# Fitting an antibody to the strands of a YCII-related protein

A threonine sits on one strand of this target, offering both a methyl group to lean on and a hydroxyl to hydrogen-bond with. The target is a YCII-related domain-containing protein from Actinomycetota, and the binder is an antibody Fv. Every structure here was computed, and each gain, loss or tie is an estimate rather than a measurement.

Target sequence: MRWSVGFVAEGDPATDAVVTMDEVVELADAVAPLNGIATGGNSTRYGAQIVVEAETREEAIARGRAQFDAAVVKAGLPGYPVVREEAISEFEDMMGEP

Starting antibody: VH: EVKLVESGGGLVQPGGSLKLSCAASGITFSKYHMSWVRQTPEKRLEWVAYINDDGSEKYYPDTVKGRFTISRDNAKNSLYLQMSSLRSEDTAMYYCARLRQFFDFYFFMDVWGAGTTVTVSS VL: DIQMTQSPSSLSASLGGKVTITCKASQDIVAGLAWYQHKPGKGPRLLIQYIKKLRPDIPSRFTGSGSGRDYSFSISNLEPEDIAIYYCLQGSLPLTFGGGTQLEIK

A model of the two together, with the target as the first chain:
């Protein structure tokens, strides 16, 4: 079963470096092979949404988190704490009560 | 069938007030973030308000901030826009719009109503 | 704030043809671009999100592309029901739409 999983990482705006748009583009490049998108920049926040194969929501989040963390390292982004994580199955997304 | 129906539009004088309503059906309304978007007579689309699913977060562009208030009543499946200090440039078709329930980085609206017309004129 | 400059403001094409509409952003955006179709008497309809991802019920003759500041939307095999105004949207707050493109079919 395919899942879309999303993660947001956020630094302390008072003390941590601003994440540039170029850095978010590097994250977008790192998650593109995962059918992913990236967001953030011009702030202490960045995030990605990726597609994973999993049987359960919990498994999807765990697998997705591992891939997200690897993409953050590959993009050269500062390792800010993940403050939000969510998952939606392809059935839930397609049935999103249109 | 998901349906959003706006009401409460009409003719109002500059400086006046008007409250728009949006009735939602066919969905669990309390799961969804909501927005108001308007189309001007020049056919431009302008976002005017956002409210999250439980009503704890609200956002406005500077053009309406302080004059418009978005609110919701999840028990009644209803969204509202209280407009005050209305100006001629507020004349538009006002749309109620639903955002996706999924955690979303971007504020795309996937279901819209057919709109209600507000005319601000002396 | 990010401004979206959409062109052309209107265009005319033949049935079965192809048209392309462009939006240029005032700043780089990453993935927060959508395309909407708007017909009289109805609310706008979301066609494409995240630059190129079609909504499930949208035919593949609608396509989106672009990166950085430059984005394109195309309709191939034009049909009479495609007569509408089309808008791009950049999806970060404050939300901003392109100025719209009126499509006519001759």
């Amino acid at each position: 079963m395919r899942w879309s999983v999303g993660f947001v990482a956020e630094g302390d705006p008072a003390t941590d470096a601003v994440v540039t748009m170029d850095e978010v583009v590097e994250l977008a490049d790192a998650v593109a092979p995962l059918n992913g998108i990236a967001t953030g920049g011009n702030s202490t926040r960045y995030g990605a949404q990726i597609v994973v194969e999993a049987e359960t929501r919990e498994e999807a989040i765990a697998r997705g988190r591992a891939q997200f963390d690897a993409a953050v390292v590959k993009a050269g982004l500062p390792g800010y704490p993940v403050v939000r994580e969510e998952a939606i199955s392809e059935f839930e997304d397609m049935m999103g009560e249109p | 069938e998901v349906k959003l129906v706006e009401s409460g539009g009409g003719l109002v004088q500059p400086g006046g007030s008007l409250k728009l309503s949006c009735a939602a059906s066919g969905i669990t309304f309390s799961k969804y973030h909501m927005s108001w978007v308007r189309q001007t007579p020049e056919k431009r689309l302008e976002w005017v308000a956002y409210i999250n699913d439980d009503g704890s977060e609200k956002y406005y562009p500077d053009t309406v901030k302080g004059r418009f208030t978005i609110s919701r009543d999840n028990a009644k499946n209803s969204l509202y826009l209280q407009m005050s200090s209305l100006r001629s440039e507020d004349t538009a078709m006002y749309y109620c719009a639903r955002l996706r329930q999924f955690f979303d980085f971007y504020f795309f609206m996937d279901v819209w109503g057919a709109g209600t017309t507000v005319t601000v004129s002396s | 704030d990010i401004q979206m400059t959409q062109s052309p403001s209107s265009l005319s094409a033949s049935l079965g043809g192809k048209v392309t509409i462009t939006c240029k952003a005032s700043q780089d955006i990453v993935a927060g671009l959508a395309w909407y179709q708007h017909k009289p008497g109805k609310g706008p309809r979301l066609l494409i999100q995240y630059i190129k991802k079609l909504r499930p019920d949208i035919p593949s003759r609608f396509t989106g592309s672009g990166s950085g500041r430059d984005y394109s939307f195309s309709i191939s095999n034009l049909e009479p029901e495609d007569i509408a105004i089309y808008y791009c949207l950049q999806g970060s707050l404050p939300l901003t739409f392109g100025g719209g493109t009126q499509l006519e079919i001759k």

H: and L: mark the antibody's heavy and light chains, each numbered sequentially, and residues without a prefix belong to the target. The threonine is T39, which CDR-H3 initially covered with H:F105 and H:Y106. Each candidate was built on the best design so far, called the reference.

## CDR-H1 and the light-chain loops

The first candidate carried H:I27L, at a CDR-H1 position with no steady target contact. Versus the reference, it was predicted to be about as good a binder. Leucine also made no lasting contact, so the swap of similar side chains probably mattered little, and it was not kept.

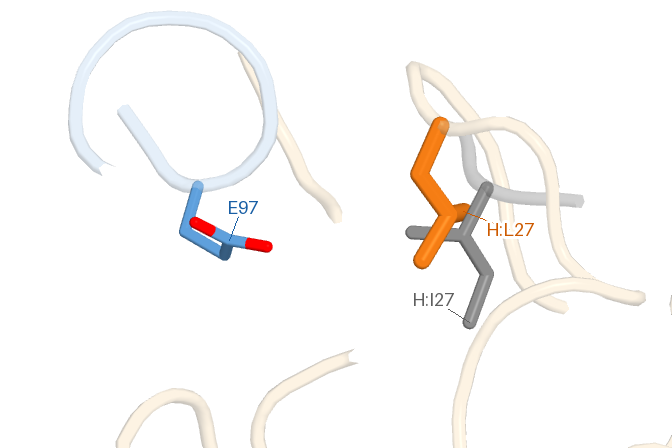
H:I27L is shown with E97, with the old side chain gray, the new one orange and target residues blue. Only one of the repeated predictions is pictured each time, with dashes for its possible hydrogen bonds; the text counts only contacts that most of the models share.

H:G26N came paired with L:V30Y. The CDR-H1 glycine had no stable contact, while the CDR-L1 valine rested on helical V24. Introducing them was expected to lower binding sharply. The complex could not be modelled reliably, so crowding by tyrosine and backbone strain from losing glycine remain guesses.

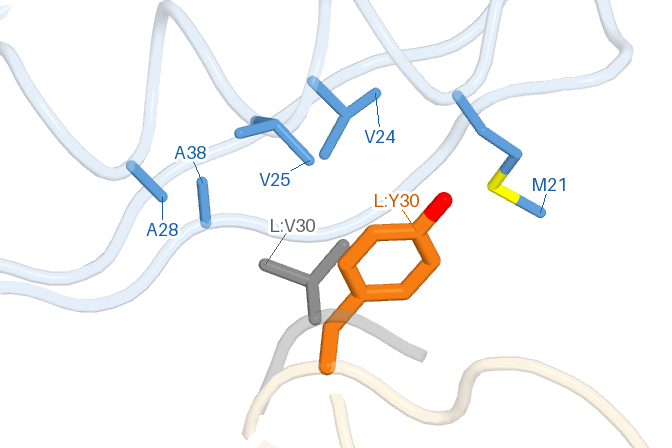
L:V30Y is shown with M21, V24, V25, A28 and A38.

L:K53R and L:P56H changed CDR-L2, where neither original residue held on to the target. Together they were predicted to benefit binding, and this candidate became the reference. L:R53 lay against N35 and hydrogen-bonded to the backbone of N35 and G36, while L:H56 grazed E97. Arginine's reach and extra hydrogen-bond donors may suit that loop, though this candidate could not apportion the credit.

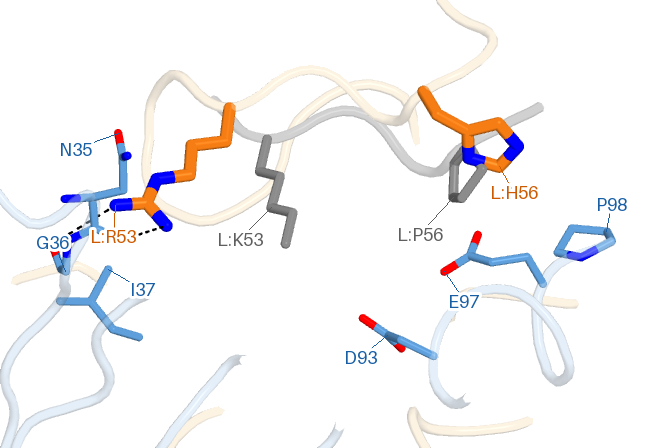
L:K53R and L:P56H are shown with N35, G36, I37, D93, E97 and P98.

## CDR-H3 and its neighbor CDR-L2

H:F102L and L:R53P altered a ring lying against S4, V5, Q49 and E86 through I88, along with the arginine at the N35 loop. The modelled complex weakened greatly, and no dependable pose emerged. Leucine lacks a flat face and proline cannot donate hydrogen bonds, so either could have been responsible.

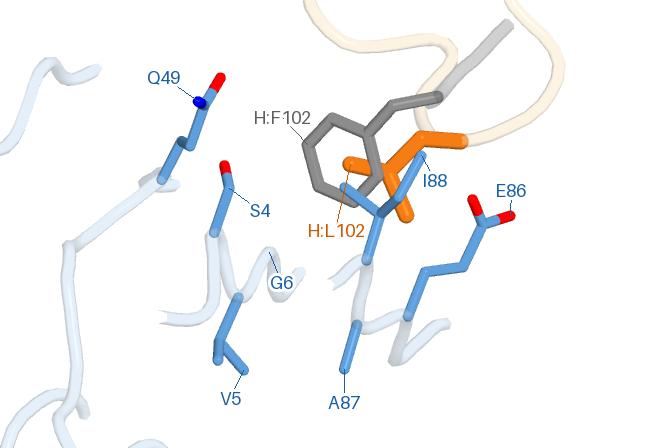
H:F102L is shown with S4, V5, G6, Q49, E86, A87 and I88.

H:Y106F removed the hydroxyl from a tyrosine that covered I37 and T39 and hydrogen-bonded to T39 and the A38 backbone. Predicted binding diminished. The ring kept its packing but lost the hydrogen bonds, suggesting that the hydroxyl helped anchor the loop. The L:V30 contact with V24 and a salt bridge from L:R55 to E97 also disappeared.

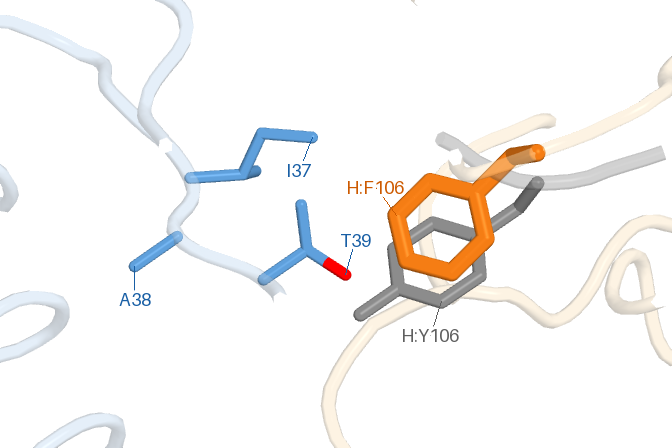
H:Y106F is shown with I37, A38 and T39.

H:Q101G replaced a glutamine that only brushed I88. According to the prediction, this variant bound better than the reference, and it took over that role. Glycine itself hardly reached E86, but H:F102 gained contacts with G6, T39 and A48, while H:F105 withdrew from G47, A48 and Q49. A more flexible backbone plausibly let the rings rearrange across the strands.

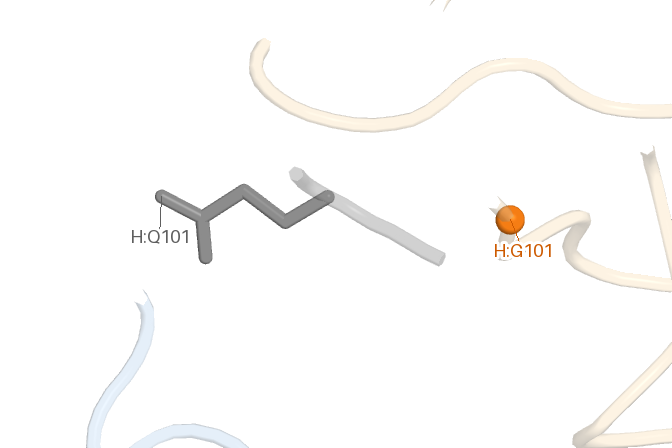
H:Q101G is shown with the old binder laid onto the new pose and no target residue close enough to draw.

L:H56P restored the original proline where histidine now leaned on M94. The variant was probably an equally good binder, by the prediction, and histidine stayed. Proline also met M94, while H:Y32 gained a hydrogen bond to E97 and L:R55 to the D93 backbone. The tie hinted that L:R53 had supplied the earlier CDR-L2 gain, although the background had since changed.

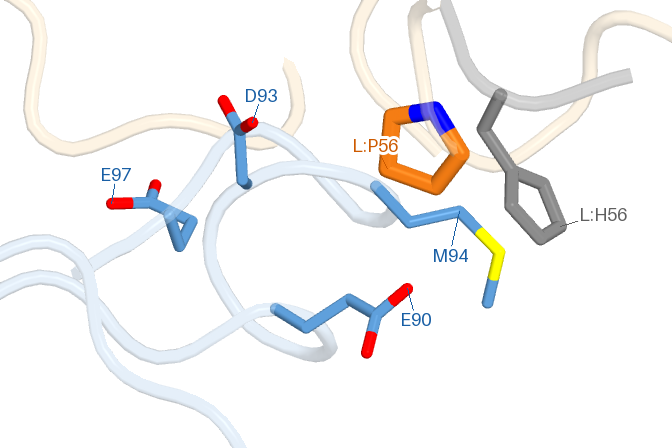
L:H56P is shown with E90, D93, M94 and E97.

## The CDR-H3 tip on the strands

H:F105H changed the ring resting on V8, T39 and R45. Introducing it was predicted to lower binding. Histidine only skimmed T39, and despite new contacts elsewhere, the H:D104 salt bridge to R45 and the L:V30 contact with V24 were lost. A smaller, polar ring was probably a poorer cover for V8 and the hydrocarbon stretch of R45.

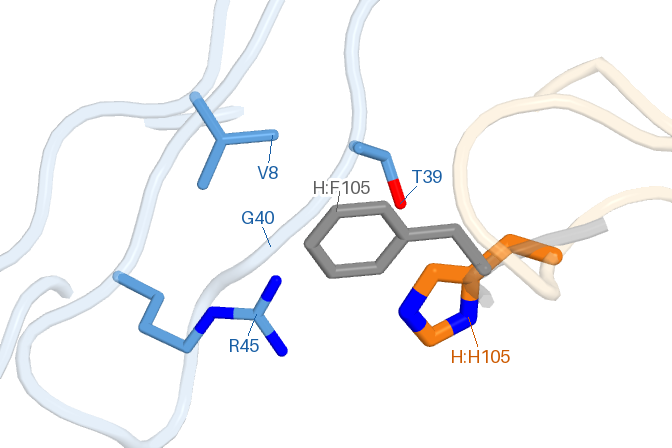
H:F105H is shown with V8, T39, G40 and R45.

H:F102I replaced the ring now spread over G6, T39, G47, A48 and Q49. It was predicted to be highly detrimental. Isoleucine sat against I88 instead, and the links from H:D104 to R45 and L:R53 to Q49 vanished. Glycines and alanine leave a shallow floor, which a flat ring presumably fits better than a branched chain.

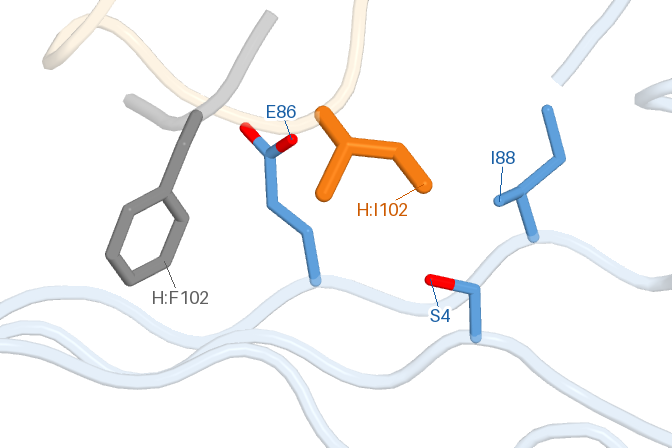
H:F102I is shown with S4, E86 and I88, with the old binder laid onto the new pose.

H:R100N and H:F103T changed an arginine salt-bridged to D93 and a ring lying on V8, R84, E85 and E86. Owing to the pair, the computed complex weakened severely. Neither new residue held a steady contact, and H:F102 shifted from T39 and A48 toward E86 and I88. Lost charge and lost hydrophobic surface could both have contributed.

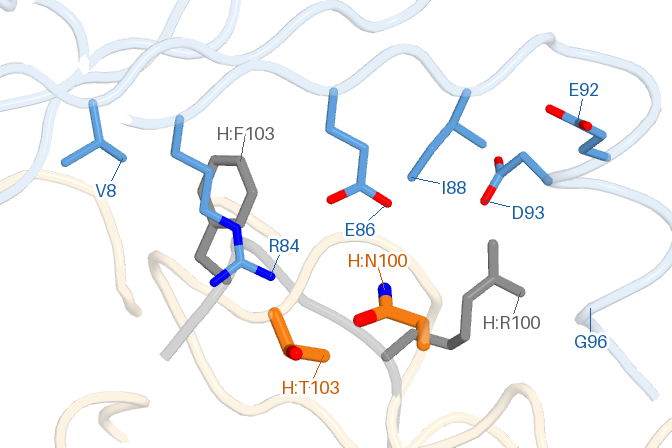
H:F103T and H:R100N are shown with V8, R84, E86, I88, E92, D93 and G96.

## CDR-L3

L:G91S added a small side chain at a position with no stable target contact. Predicted binding was enhanced, and the candidate became the reference. Serine made no steady contact either, so the interface did not explain the gain. It may have stiffened the antibody's own loop.

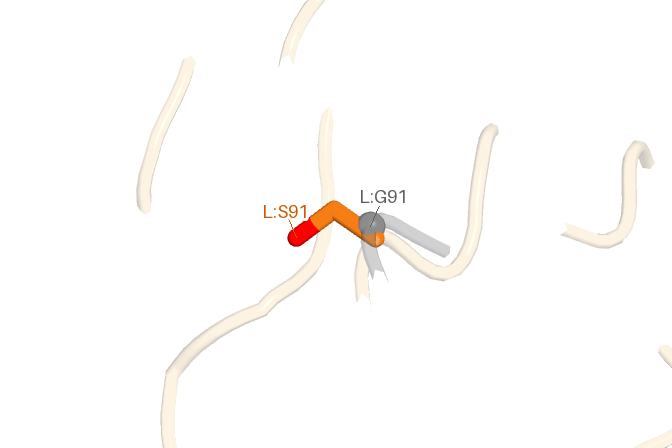
L:G91S is shown with no target residue close enough to draw.

## Around V8, T39 and R45

H:F103P replaced the ring on V8 and R84 through E86. According to the prediction, it bound far worse than the reference. Proline scarcely reached E86, H:F102 left T39 and A48, and L:R53 lost Q49, although H:D104 gained a salt bridge to R84. Removing the broad ring and constraining the backbone probably unsettled the whole tip.

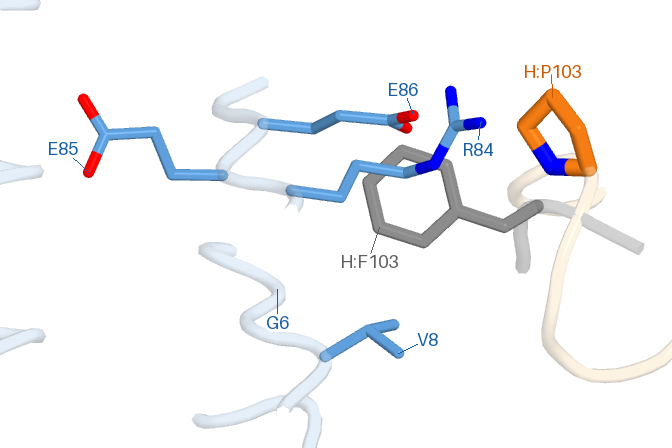
H:F103P is shown with G6, V8, R84, E85 and E86.

H:R98S and H:F105Q altered an arginine hydrogen-bonded to the G96 backbone and the ring over V8, T39, G40 and R45. Versus the reference, this was predicted to be a much weaker binder. Serine made no lasting contact, and glutamine hydrogen-bonded to T39 while H:Y106 lost its own bond there. Glutamine may have competed for that hydroxyl, but the two mutations' effects could not be separated.

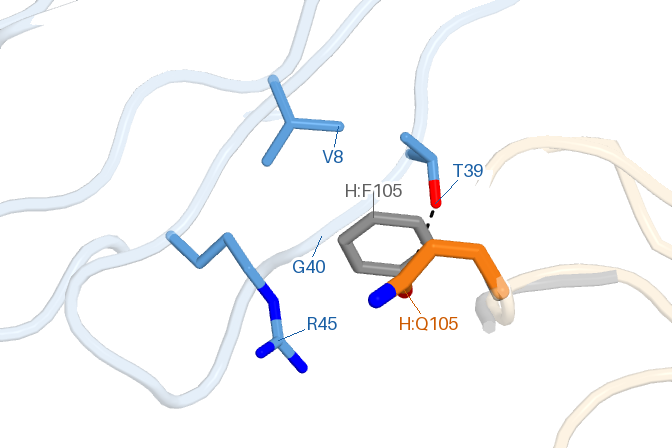
H:F105Q is shown with V8, T39, G40 and R45.

H:F102Y added a hydroxyl to the ring over G6, T39 and G47 through Q49. It was expected to lower binding greatly. Yet tyrosine kept most of the packing and hydrogen-bonded to the F7 and A48 backbone, and H:D104 gained a salt bridge to R84. These contacts did not explain the loss; perhaps burying a hydroxyl in a snug site cost more than its bonds repaid.

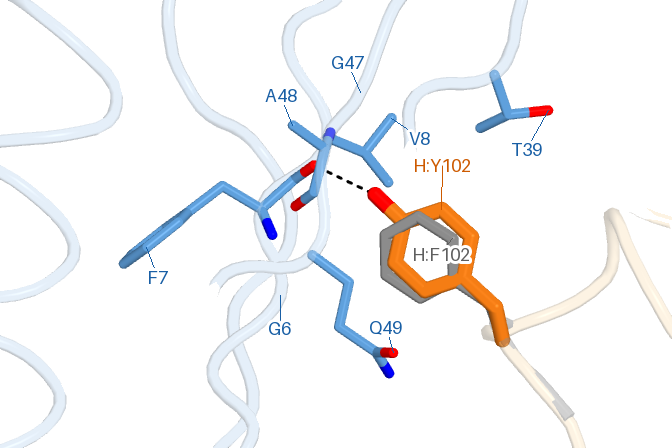
H:F102Y is shown with G6, F7, V8, T39, G47, A48 and Q49.

H:F102V changed that same ring, together with L:H56Y at a histidine that touched M94 and hydrogen-bonded to D93. The pair was predicted to be strongly detrimental. Valine retained only T39 and Q49, the new tyrosine only M94, and H:Y106 lost its bond to T39. The earlier results at both positions made valine the likelier cause, though it was not tested alone.

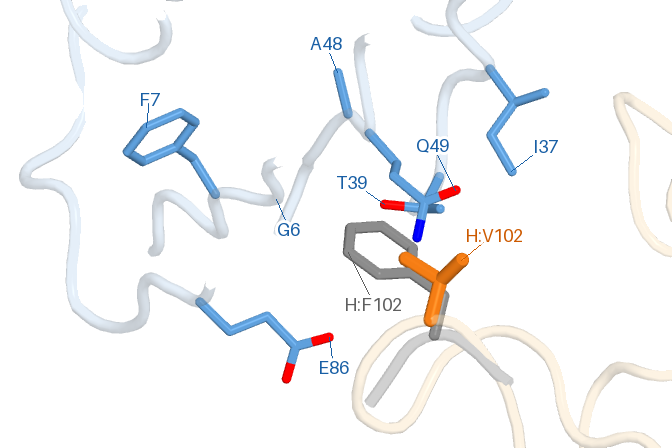
H:F102V is shown with G6, F7, I37, T39, A48, Q49 and E86.

H:D104N neutralized the aspartate salt-bridged to R45. With this mutation, the modelled complex weakened. Asparagine made only glancing contact with R45, and since its shape is nearly the same, the missing charge was the likely reason.

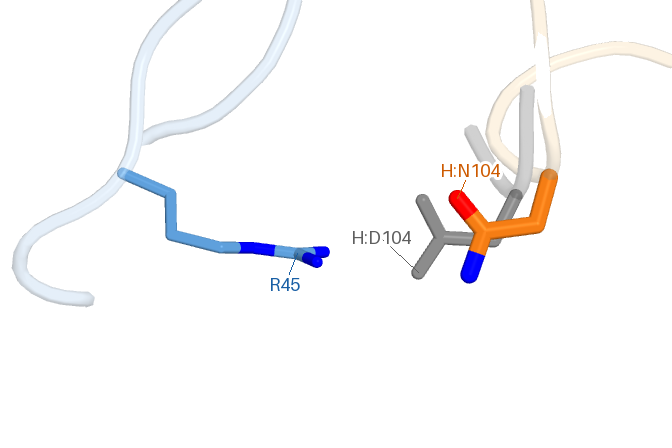
H:D104N is shown with R45.

H:F103L put an aliphatic side chain in place of the ring on V8 and R84 through E86. Predicted binding diminished steeply. Leucine contacted G6, F7, V8 and E86 but no longer R84 or E85, and H:D104 switched from R45 to R84. Hydrophobicity alone seemed insufficient without the ring's reach across the strands.

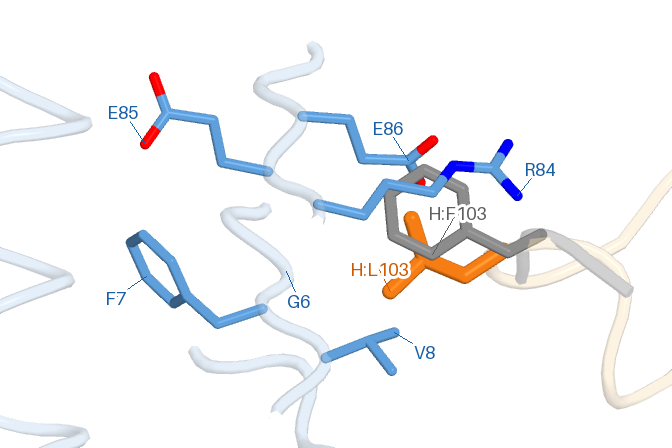
H:F103L is shown with G6, F7, V8, R84, E85 and E86.

H:F105T and H:Y106I replaced the ring over V8, T39, G40 and R45 and the tyrosine bound along I37 through T39. According to the prediction, this variant bound far worse than the reference. Threonine hydrogen-bonded to T39, isoleucine barely met the strand, and the R45 salt bridge was lost. Together, the short, branched side chains probably left too much surface uncovered.

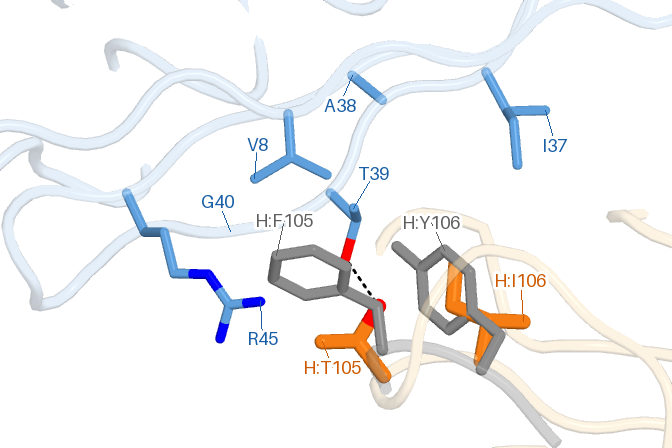
H:F105T and H:Y106I are shown with V8, I37, A38, T39, G40 and R45.

## The complete interface

The best design carried L:K53R, L:P56H, H:Q101G and L:G91S. It was predicted to bind far better than the start, with a confidently modelled interface.

Final antibody: VH: EVKLVESGGGLVQPGGSLKLSCAASGITFSKYHMSWVRQTPEKRLEWVAYINDDGSEKYYPDTVKGRFTISRDNAKNSLYLQMSSLRSEDTAMYYCARLRGFFDFYFFMDVWGAGTTVTVSS VL: DIQMTQSPSSLSASLGGKVTITCKASQDIVAGLAWYQHKPGKGPRLLIQYIKRLRHDIPSRFTGSGSGRDYSFSISNLEPEDIAIYYCLQSSLPLTFGGGTQLEIK

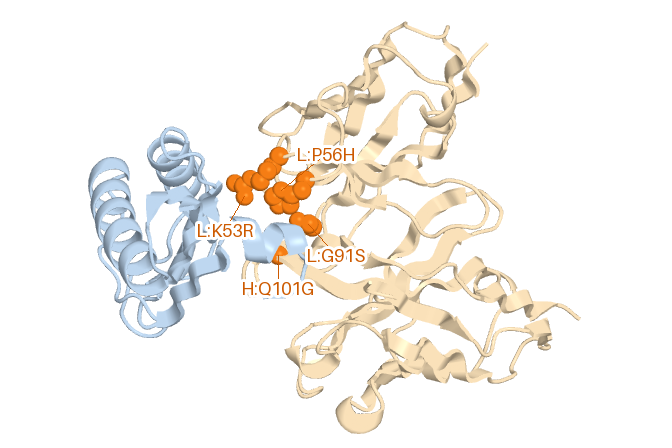
The whole final complex is shown with the target pale blue, the binder pale orange and side chains that differ from the start as orange spheres.

The predictions favored an aromatic CDR-H3 tip laid across the strands: H:F102 over G6, T39 and G47 through Q49, H:F103 between V8 and R84 through E86, and H:F105 over V8, T39, G40 and R45. Beside these, they preferred H:Y106 with its hydroxyl bonded to A38 and T39, a negative H:D104 facing R45, and a flexible H:G101.

Around the rim, the favored design offered basic and polar side chains, with L:R53 at N35 and Q49, H:R100 and L:R55 at D93, and H:R98 at G96, though their individual contributions were not isolated. L:S91 helped without a steady contact, and L:H56 could give way to proline.

The predictions argued against shrinking the rings, adding a hydroxyl to H:F102, removing the one on H:Y106, or neutralizing H:D104. A new hydrogen bond was no guarantee of stronger predicted binding.